# Mutating a minibinder against a Streptomyces DUF2493 protein

The target, a DUF2493 domain-containing protein from Streptomyces: MTLVLEEPRVLVCGSRRWPWPGTVEAVLDRLLARHGKDLVVIEGAATGADSAAHAWCERHCLGPERHRCHPVDWAAERRARPQAWRMAGPERNTRMLVQERPRLLIAFHDHFSPGSGGTSDMCLRGLTERVSVWLVPSEGAPRGAWLRLGMFPEGRQRRIRGELDAATHSGKAAEVPESGGH

The starting minibinder, 73 residues long: DSDEFDDMEKLFEEVKKNPEKYKDPKVFKELLKELLKEGKISESTYENLMDYFEESGVLSVLRKIREWYKFFA

Co-folded model of the target and the binder:
């Protein structure tokens, strides 16, 4: 029996200094070969891993329905919120999760830390919403490890849960699934 | 080093042969050890799966194996 993933939406995140764009390309090539025109790639327009995914999507001519790019306008954020503009990163991460509803997150990070950083923030938000998260820690053929909630500090887990719950009630992060049968 | 895609595909093919059998945690752990000894999965894949198993249990690991197959195989 062949298992087919419905709605193959994949979010790419990772180091802003990820040094091996070919690894990102190899993973996306395999996903494209498997899913064809159904594949949707989501990324946050950061440098590094995100840029590799962005360039890959353009090279393969994914249109806006299949290439979902979520940039932050940092200059505008600094002007609007001089004391809070850094919140825009985590807010973009929640927006991607809520609006795009990825089925898989892939993080490309050679110095991943569950204690801090933008990649770990994205990964923890995904895990909190029960999205599978696969970490690719080095160059070469894709190798990785599934991340688990237990790897993250408990305080960080509680804070992120609270933020995601608030986003559901505010409607600000758009359509979050309301009733949660697994 | 073996490709994790290949390792996960081999693992899924073994589990698929008798899915109810591998829901037993002892039997599943024996499968992982045997595949590692035979060189069919890498030490990295084995360690990652065992860590996941110890934290989340056998049904969670089996679900992850099936999800991996759906995505990549």
């Amino acid at each position: 029996m062949t298992l087919v993933l419905e709605e193959p939406r994949v979010l790419v995140c990772g180091s802003r200094r990820w040094p091996w764009p070919g690894t990102v390309e190899a993973v996306l090539d395999r996903l494209l070969a498997r899913h064809g025109k159904d594949l949707v790639v989501i990324e946050g327009a950061a440098t590094g891993a995100d840029s590799a995914a962005h360039a890959w999507c353009e090279r393969h001519c994914l249109g806006p329905e299949r290439h979902r790019c979520h940039p932050v306008d940092w200059a505008a954020e600094r002007r609007a919120r001089p004391q809070a503009w850094r919140m825009a990163g985590p807010e973009r991460n929640t927006r991607m999760l809520v609006q795009e509803r990825p089925r898989l997150l892939i993080a490309f990070h050679d110095h991943f830390s569950p204690g801090s950083g933008g990649t770990s923030d994205m990964c923890l938000r995904g895990l909190t919403e029960r999205v599978s998260v696969w970490l690719v820690p080095s160059e070469g053929a894709p190798r990785g490890a599934w991340l688990r909630l237990g790897m993250f500090p408990e305080g960080r887990q509680r804070r992120i849960r609270g933020e995601l719950d608030a986003a559901t009630h505010s409607g600000k992060a758009a359509e979050v699934p309301e009733s949660g049968g697994h | 080093d073996s490709d994790e895609f290949d390792d996960m595909e081999k693992l899924f093919e073994e589990v698929k042969k008798n899915p109810e059998k591998y829901k037993d945690p002892k039997v599943f752990k024996e499968l992982l050890k045997e595949l590692l000894k035979e060189g069919k999965i890498s030490e990295s894949t084995y360690e990652n799966l065992m860590d996941y198993f110890e934290e989340s249990g056998v049904l969670s690991v089996l679900r992850k194996i099936r999800e991996w197959y759906k995505f990549f195989a």

On the target, the site includes a hydrophobic patch formed by V10, L31, L104 and I106, bordered by R30, R34, H35 and R103. It extends past S132 and W134 to a loop running from P142 to R148. The binder meets this surface mainly with helices 1, 4 and 5.

All structures and binding effects described here are computed, not measured. Each mutant is compared with the parent sequence, meaning the best design up to that point.

1. M8Q changes a helix 1 methionine that only grazes the target's W146. Predicted affinity increases sharply, and the mutant becomes the parent sequence. Q8 rests against target W134, while the binder's E4 and N48 trade hydrogen bonds with target G144 for ones with the backbone of P142 and W146, respectively. The gain may come from a better seating of the binder along this loop.

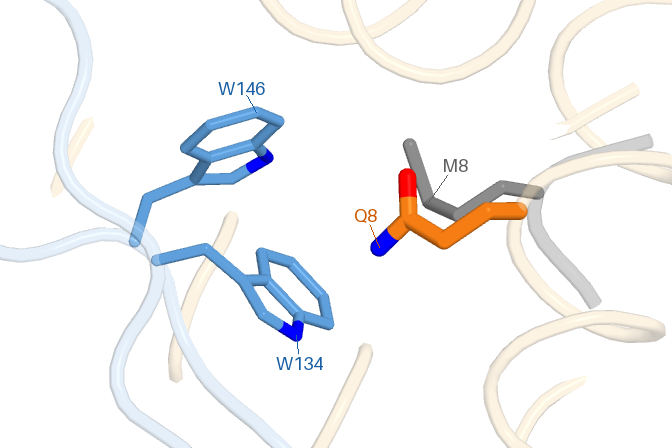
M8Q beside target W134 and W146, with the old side chain in gray, the new one in orange and target residues in blue. Each close-up shows one of several predicted models, with close polar atoms joined by dashes; the text counts only contacts that most of the models share.

2. F72G removes a helix 5 ring that lies against target R30, L31, L104 and I106. Computed binding goes down steeply, and the binder can no longer be placed with confidence. Glycine probably leaves the hydrophobic patch uncovered, and its flexibility may also fray the helix end.

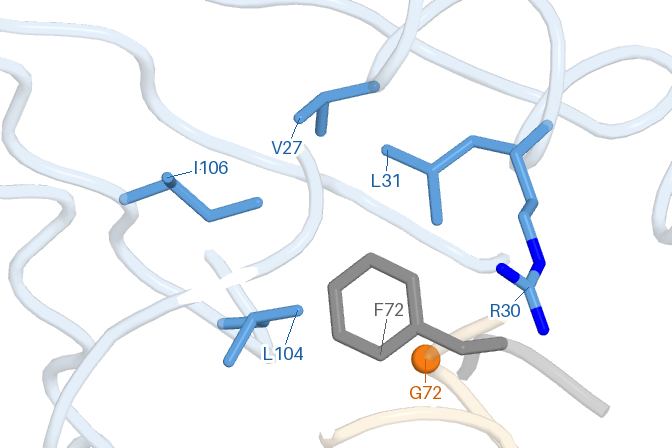
F72G with target V27, R30, L31, L104 and I106.

3. E9S+F72Y replaces that same ring along with a helix 1 glutamate that forms a salt bridge to target R30. The result is a large decrease in predicted affinity. S9 makes no lasting contact, and Y72 keeps only target L31 and L104, although the binder's D3 and D6 now pair with R30. A hydroxyl may suit the greasy patch poorly, but the two mutations cannot be separated.

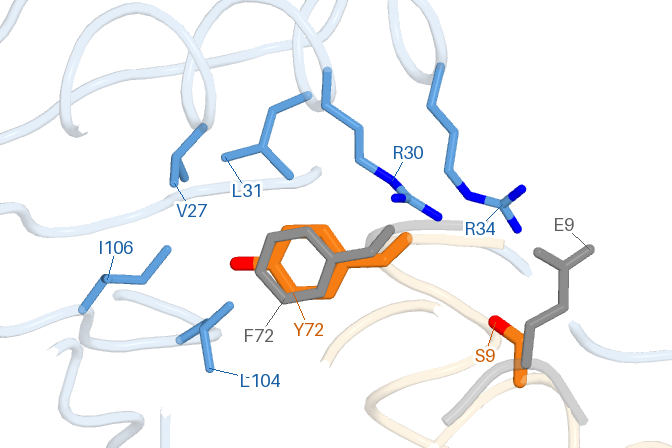
F72Y and E9S with target V27, R30, L31, R34, L104 and I106.

4. E9H+F71H alters the R30 salt bridge partner and a helix 5 phenylalanine that touches target L5, V10, R103 and L104. Computed binding goes down by a wide margin. H9 has no stable partner, while H71 keeps its backbone hydrogen bond to target H35 but exchanges L5 and V10 for P8. The lost charge pair, the more polar ring or both could be responsible.

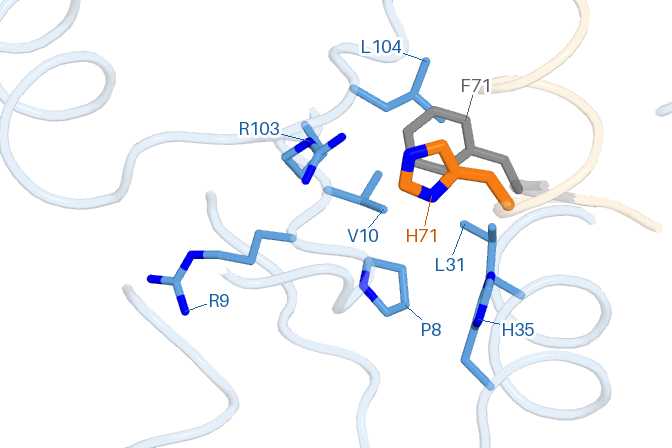
F71H with target P8, R9, V10, L31, H35, R103 and L104.

5. E4A shortens a helix 1 glutamate that sits against target W134, P142 and R143, with a backbone hydrogen bond to P142. Predicted affinity increases, so this mutation is carried forward. A4 adds contact with target G144 and a backbone hydrogen bond to A141, and binder E55 reaches the backbone of target L149. A methyl group plausibly lets the main chains approach without crowding a charge against the loop.

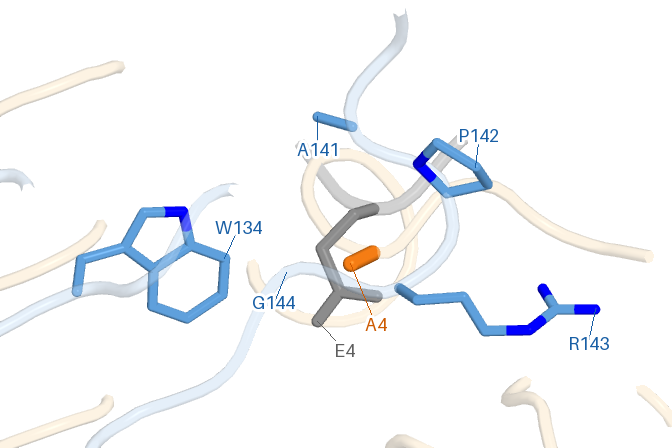
E4A with target W134, A141, P142, R143 and G144.

6. F71L+F72L swaps the neighboring helix 5 rings, which together cover the hydrophobic patch and its rim. Computed binding goes down substantially. L71 still touches target P8 and L104, and L72 touches L31 and L104, but their contacts with L5, V10, R103 and I106 disappear. Two leucines may be too small to fill this surface together.

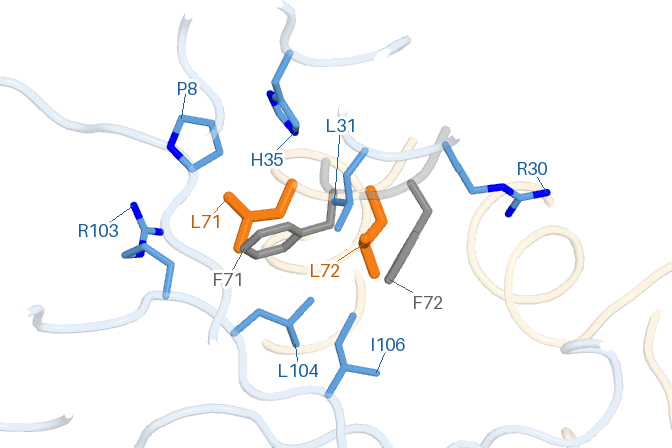
F71L and F72L with target P8, R30, L31, H35, R103, L104 and I106.

7. D51A takes away a helix 4 aspartate that leans on target R148 and forms a salt bridge with it. Predicted affinity is about the same, and the parent sequence stays. A51 still touches the arginine. The bridge may be dispensable because binder E55 also pairs with R148.

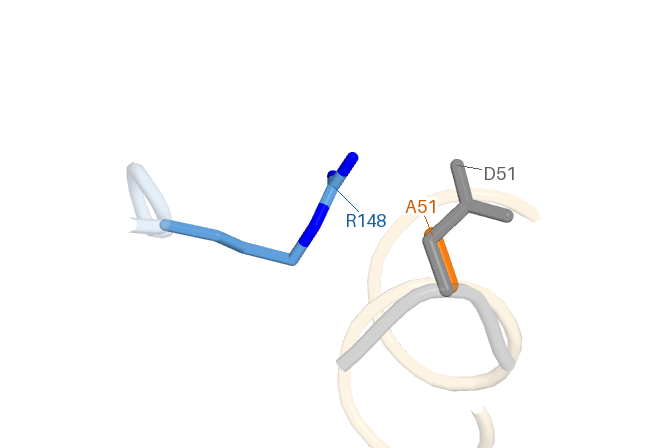
D51A beside target R148.

8. Y69N replaces a helix 5 tyrosine that makes only glancing contact with target R34. A large decrease in predicted affinity follows. N69 has no consistent target contact, and the binder shifts, pulling its A4 and Q8 off target W134. The tyrosine's own contacts do not explain this; it may support the binder's fold, and asparagine is also a poorer helix former.

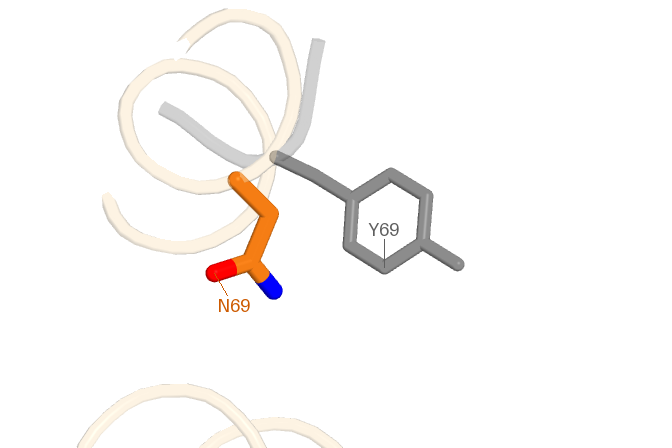
Y69N, with no target residue close enough to be drawn.

9. F5D+K64N changes a helix 1 ring lying against target R30, W134 and A141, and a helix 5 lysine that hydrogen-bonds to target S132 and touches W146. Computed binding goes up, and both mutations join the parent sequence. D5 forms a salt bridge with R30, while N64 preserves the S132 hydrogen bond and the W146 contact. Binder Q8 also gains a hydrogen bond to W146, and binder E67 pairs with target R103. Adding an acid and removing a lysine should suit this arginine-rich site, though neither mutation can be credited alone.

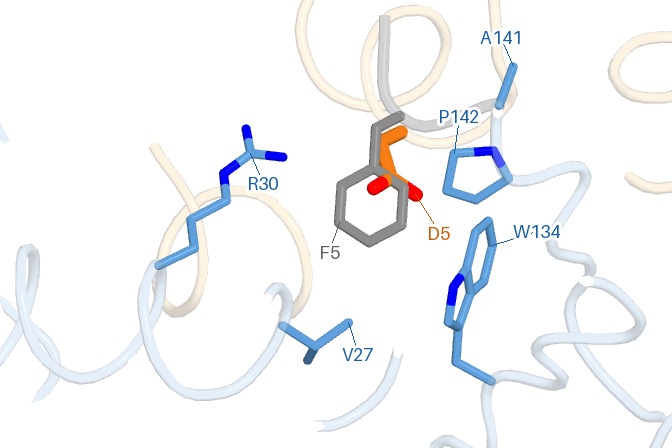
F5D with target V27, R30, W134, A141 and P142.

10. Q8W puts a large ring in place of the glutamine that touches target W134 and hydrogen-bonds to W146. Predicted affinity decreases greatly. W8 contacts both tryptophans but loses the hydrogen bond, and binder A4 gives up its hold on target W134, P142 and G144. The extra bulk likely pries helix 1 away from the loop.

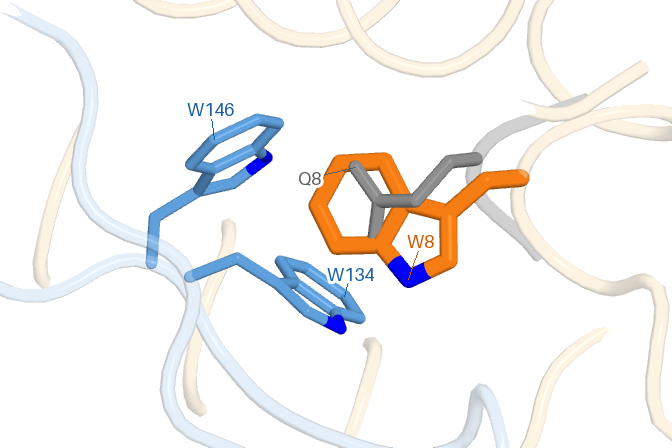
Q8W beside target W134 and W146.

11. K70E reverses the charge of a helix 5 lysine that touches target L3 and L5, sits near the positive R103, and bonds through its backbone to R34 and H35. Computed binding holds roughly steady, and the mutation is not kept. Of these interactions, E70 retains only the R34 backbone bond. Relief from charge repulsion may offset the lost contacts.

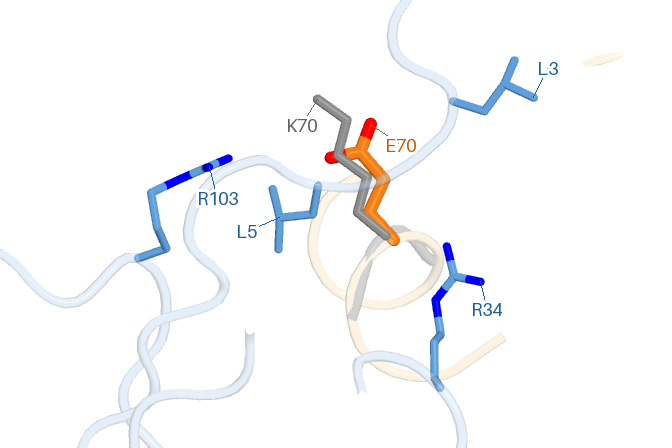
K70E with target L3, L5, R34 and R103.

12. F71L, this time alone, replaces the ring touching target L5, P8, R9, L31, R103 and L104. Predicted affinity is essentially unchanged, so the parent sequence keeps F71. L71 fits against target P8, V10, L31 and L104 and maintains the backbone bond to H35. An aromatic ring thus seems optional here. That points toward F72L, or the combination, as the problem in mutant 6, although the parent sequence differed then.

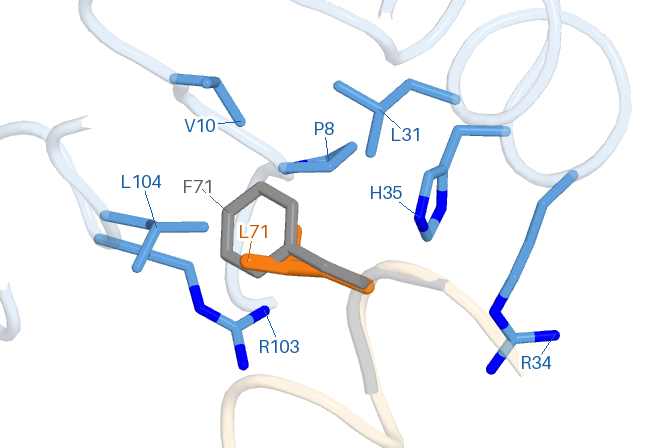
F71L with target P8, V10, L31, R34, H35, R103 and L104.

13. E55K+F71Y changes the same ring and a helix 4 glutamate that pairs with target R148 and hydrogen-bonds to the backbone of L149 and G150. Computed binding goes down sharply, with no reliable bound arrangement emerging. Lysine would face a like charge and could not accept those hydrogen bonds, while tyrosine would bring a hydroxyl to a largely nonpolar patch. Either might be enough.

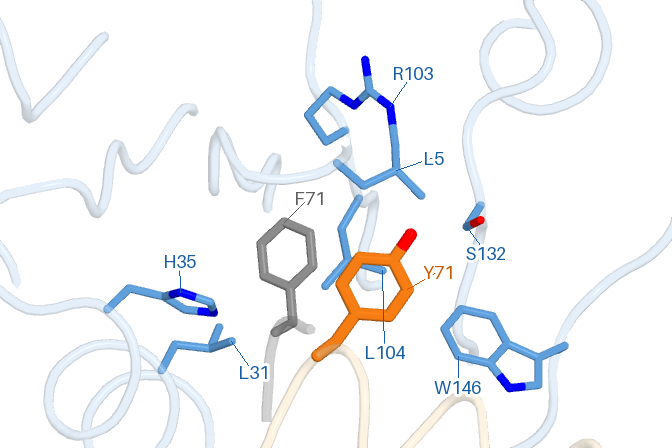
F71Y with target L5, L31, H35, R103, L104, S132 and W146.

14. A4M enlarges the alanine nestled against target W134, R143 and G144 and backbone-bonded to P142. There is no clear change in predicted affinity, and alanine stays. M4 lies against target V27 and R30 instead, and binder D5 loses its salt bridge. The start of helix 1 seems able to settle in another way, with new hydrophobic contact making up for what is lost.

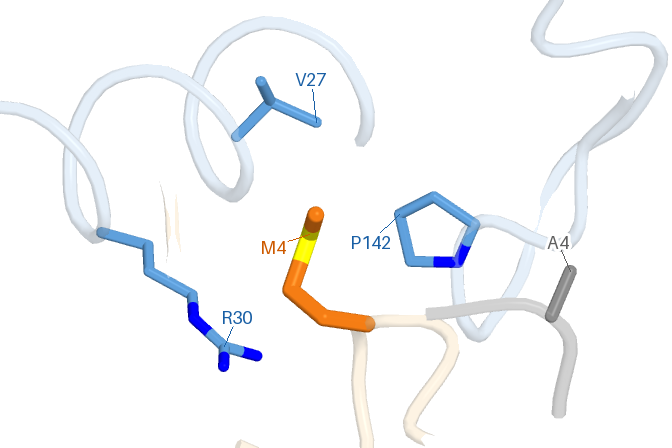
A4M with target V27, R30 and P142, the old binder overlaid on the new pose.

15. F12M+N48I alters a helix 1 ring resting on target L3 and a helix 4 asparagine that touches target A145 and W146 and hydrogen-bonds to the W146 backbone. Computed binding goes down a long way. M12 just brushes L3, and I48 makes no persistent contact. Isoleucine's side chain cannot form the hydrogen bond, a plausible cause, but F12M may contribute too.

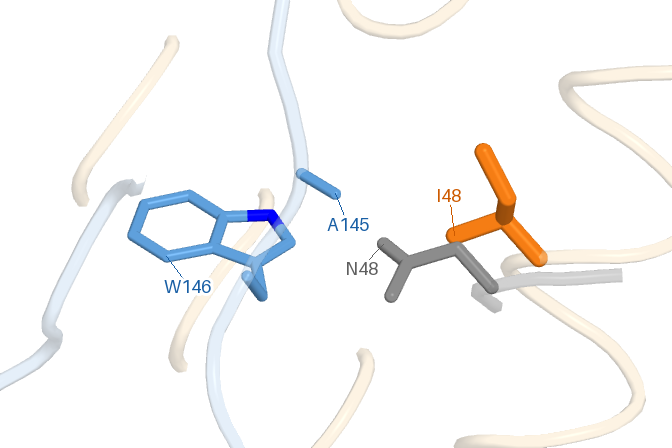
N48I beside target A145 and W146.

16. N48Y changes only that asparagine, at the target's A145 and W146. Predicted affinity decreases markedly. Y48 still hydrogen-bonds to the W146 backbone, but binder D51 loses target R148 and binder A4 loses its bond to target P142. A hydrogen bond alone is apparently insufficient: the side chain probably also needs to be compact enough to leave its neighbors in place.

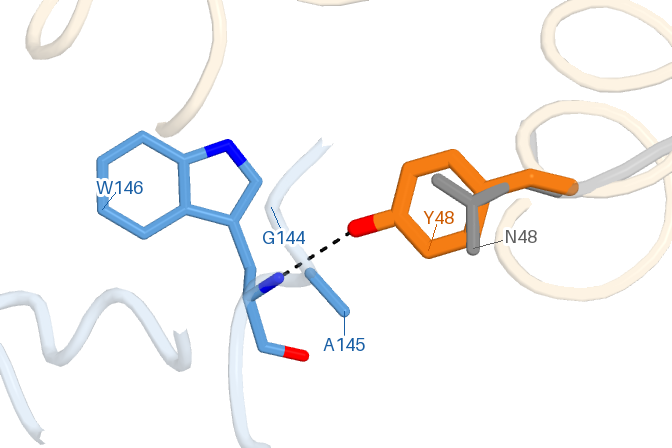
N48Y with target G144, A145 and W146, the old binder overlaid on the new pose.

17. E67D shortens the helix 5 glutamate that forms a salt bridge with target R103. Computed binding stays about level, leaving the parent sequence as it is. D67 loses the bridge and only skims target S132, which suggests that this charge pair adds little.

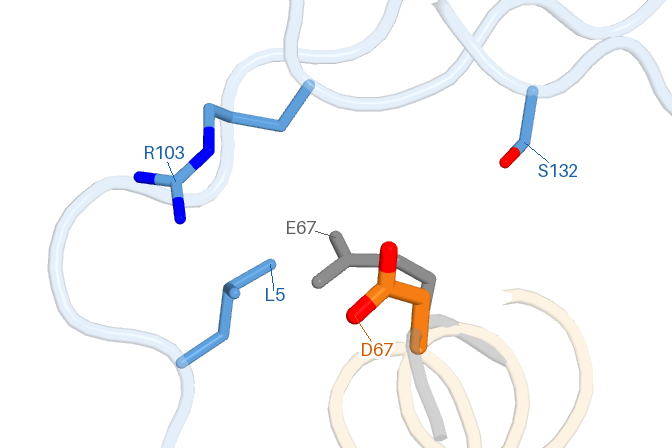
E67D with target L5, R103 and S132.

18. N64P replaces the helix 5 asparagine that hydrogen-bonds to target S132 and touches W146. Predicted affinity decreases heavily, and the complex has no dependable modelled structure. Proline offers no polar side chain and lacks the backbone NH a helix needs, so it likely distorts the helix carrying F71 and F72.

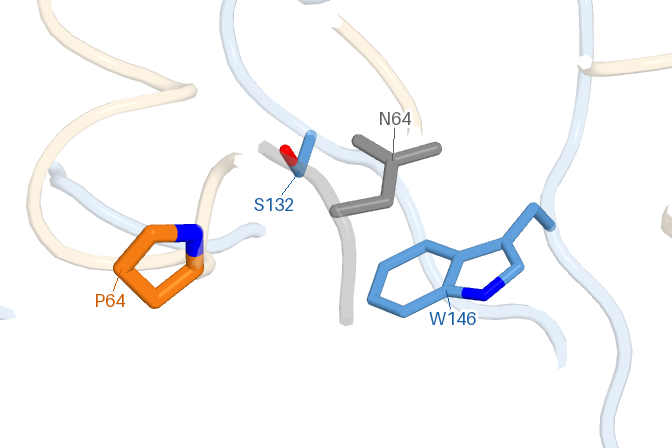
N64P with target S132 and W146, the mutant overlaid on the parent's pose.

The best design overall is mutant 9, which carries E4A+F5D+M8Q+K64N. Its predicted affinity is far higher than that of the starting binder, and its interface is modelled with confidence.

Its sequence: DSDADDDQEKLFEEVKKNPEKYKDPKVFKELLKELLKEGKISESTYENLMDYFEESGVLSVLRNIREWYKFFA

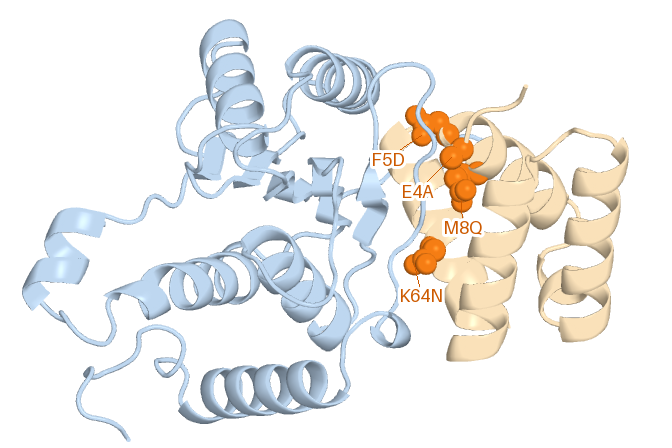
The whole final complex, with the target in pale blue, the binder in pale orange and side chains that differ from the start as orange spheres.

So what does this target want? At the end of binder helix 5, the predictions favor hydrophobic side chains over the target's L31, L104 and I106: phenylalanine at 72, and phenylalanine or leucine at 71. They also favor keeping Y69, despite its modest direct contact.

Along the target's W134 and nearby loop, they favor a close fit with modestly sized polar groups: glutamine at binder position 8 and asparagine at 48, with alanine or methionine preferred to glutamate at 4. Acids facing the arginines, D5 at target R30 and E55 at target R148, and a hydrogen-bonding residue at 64 complete the favored interface, though their individual contributions remain uncertain. The charges at binder positions 51, 67 and 70 appear to matter less.

The predictions argue against large rings at 8 or 48, glycine at 72, asparagine at 69 and proline at 64. Polar rings at 71 or 72 and lysine at 55 also look risky, although each appears only alongside another mutation.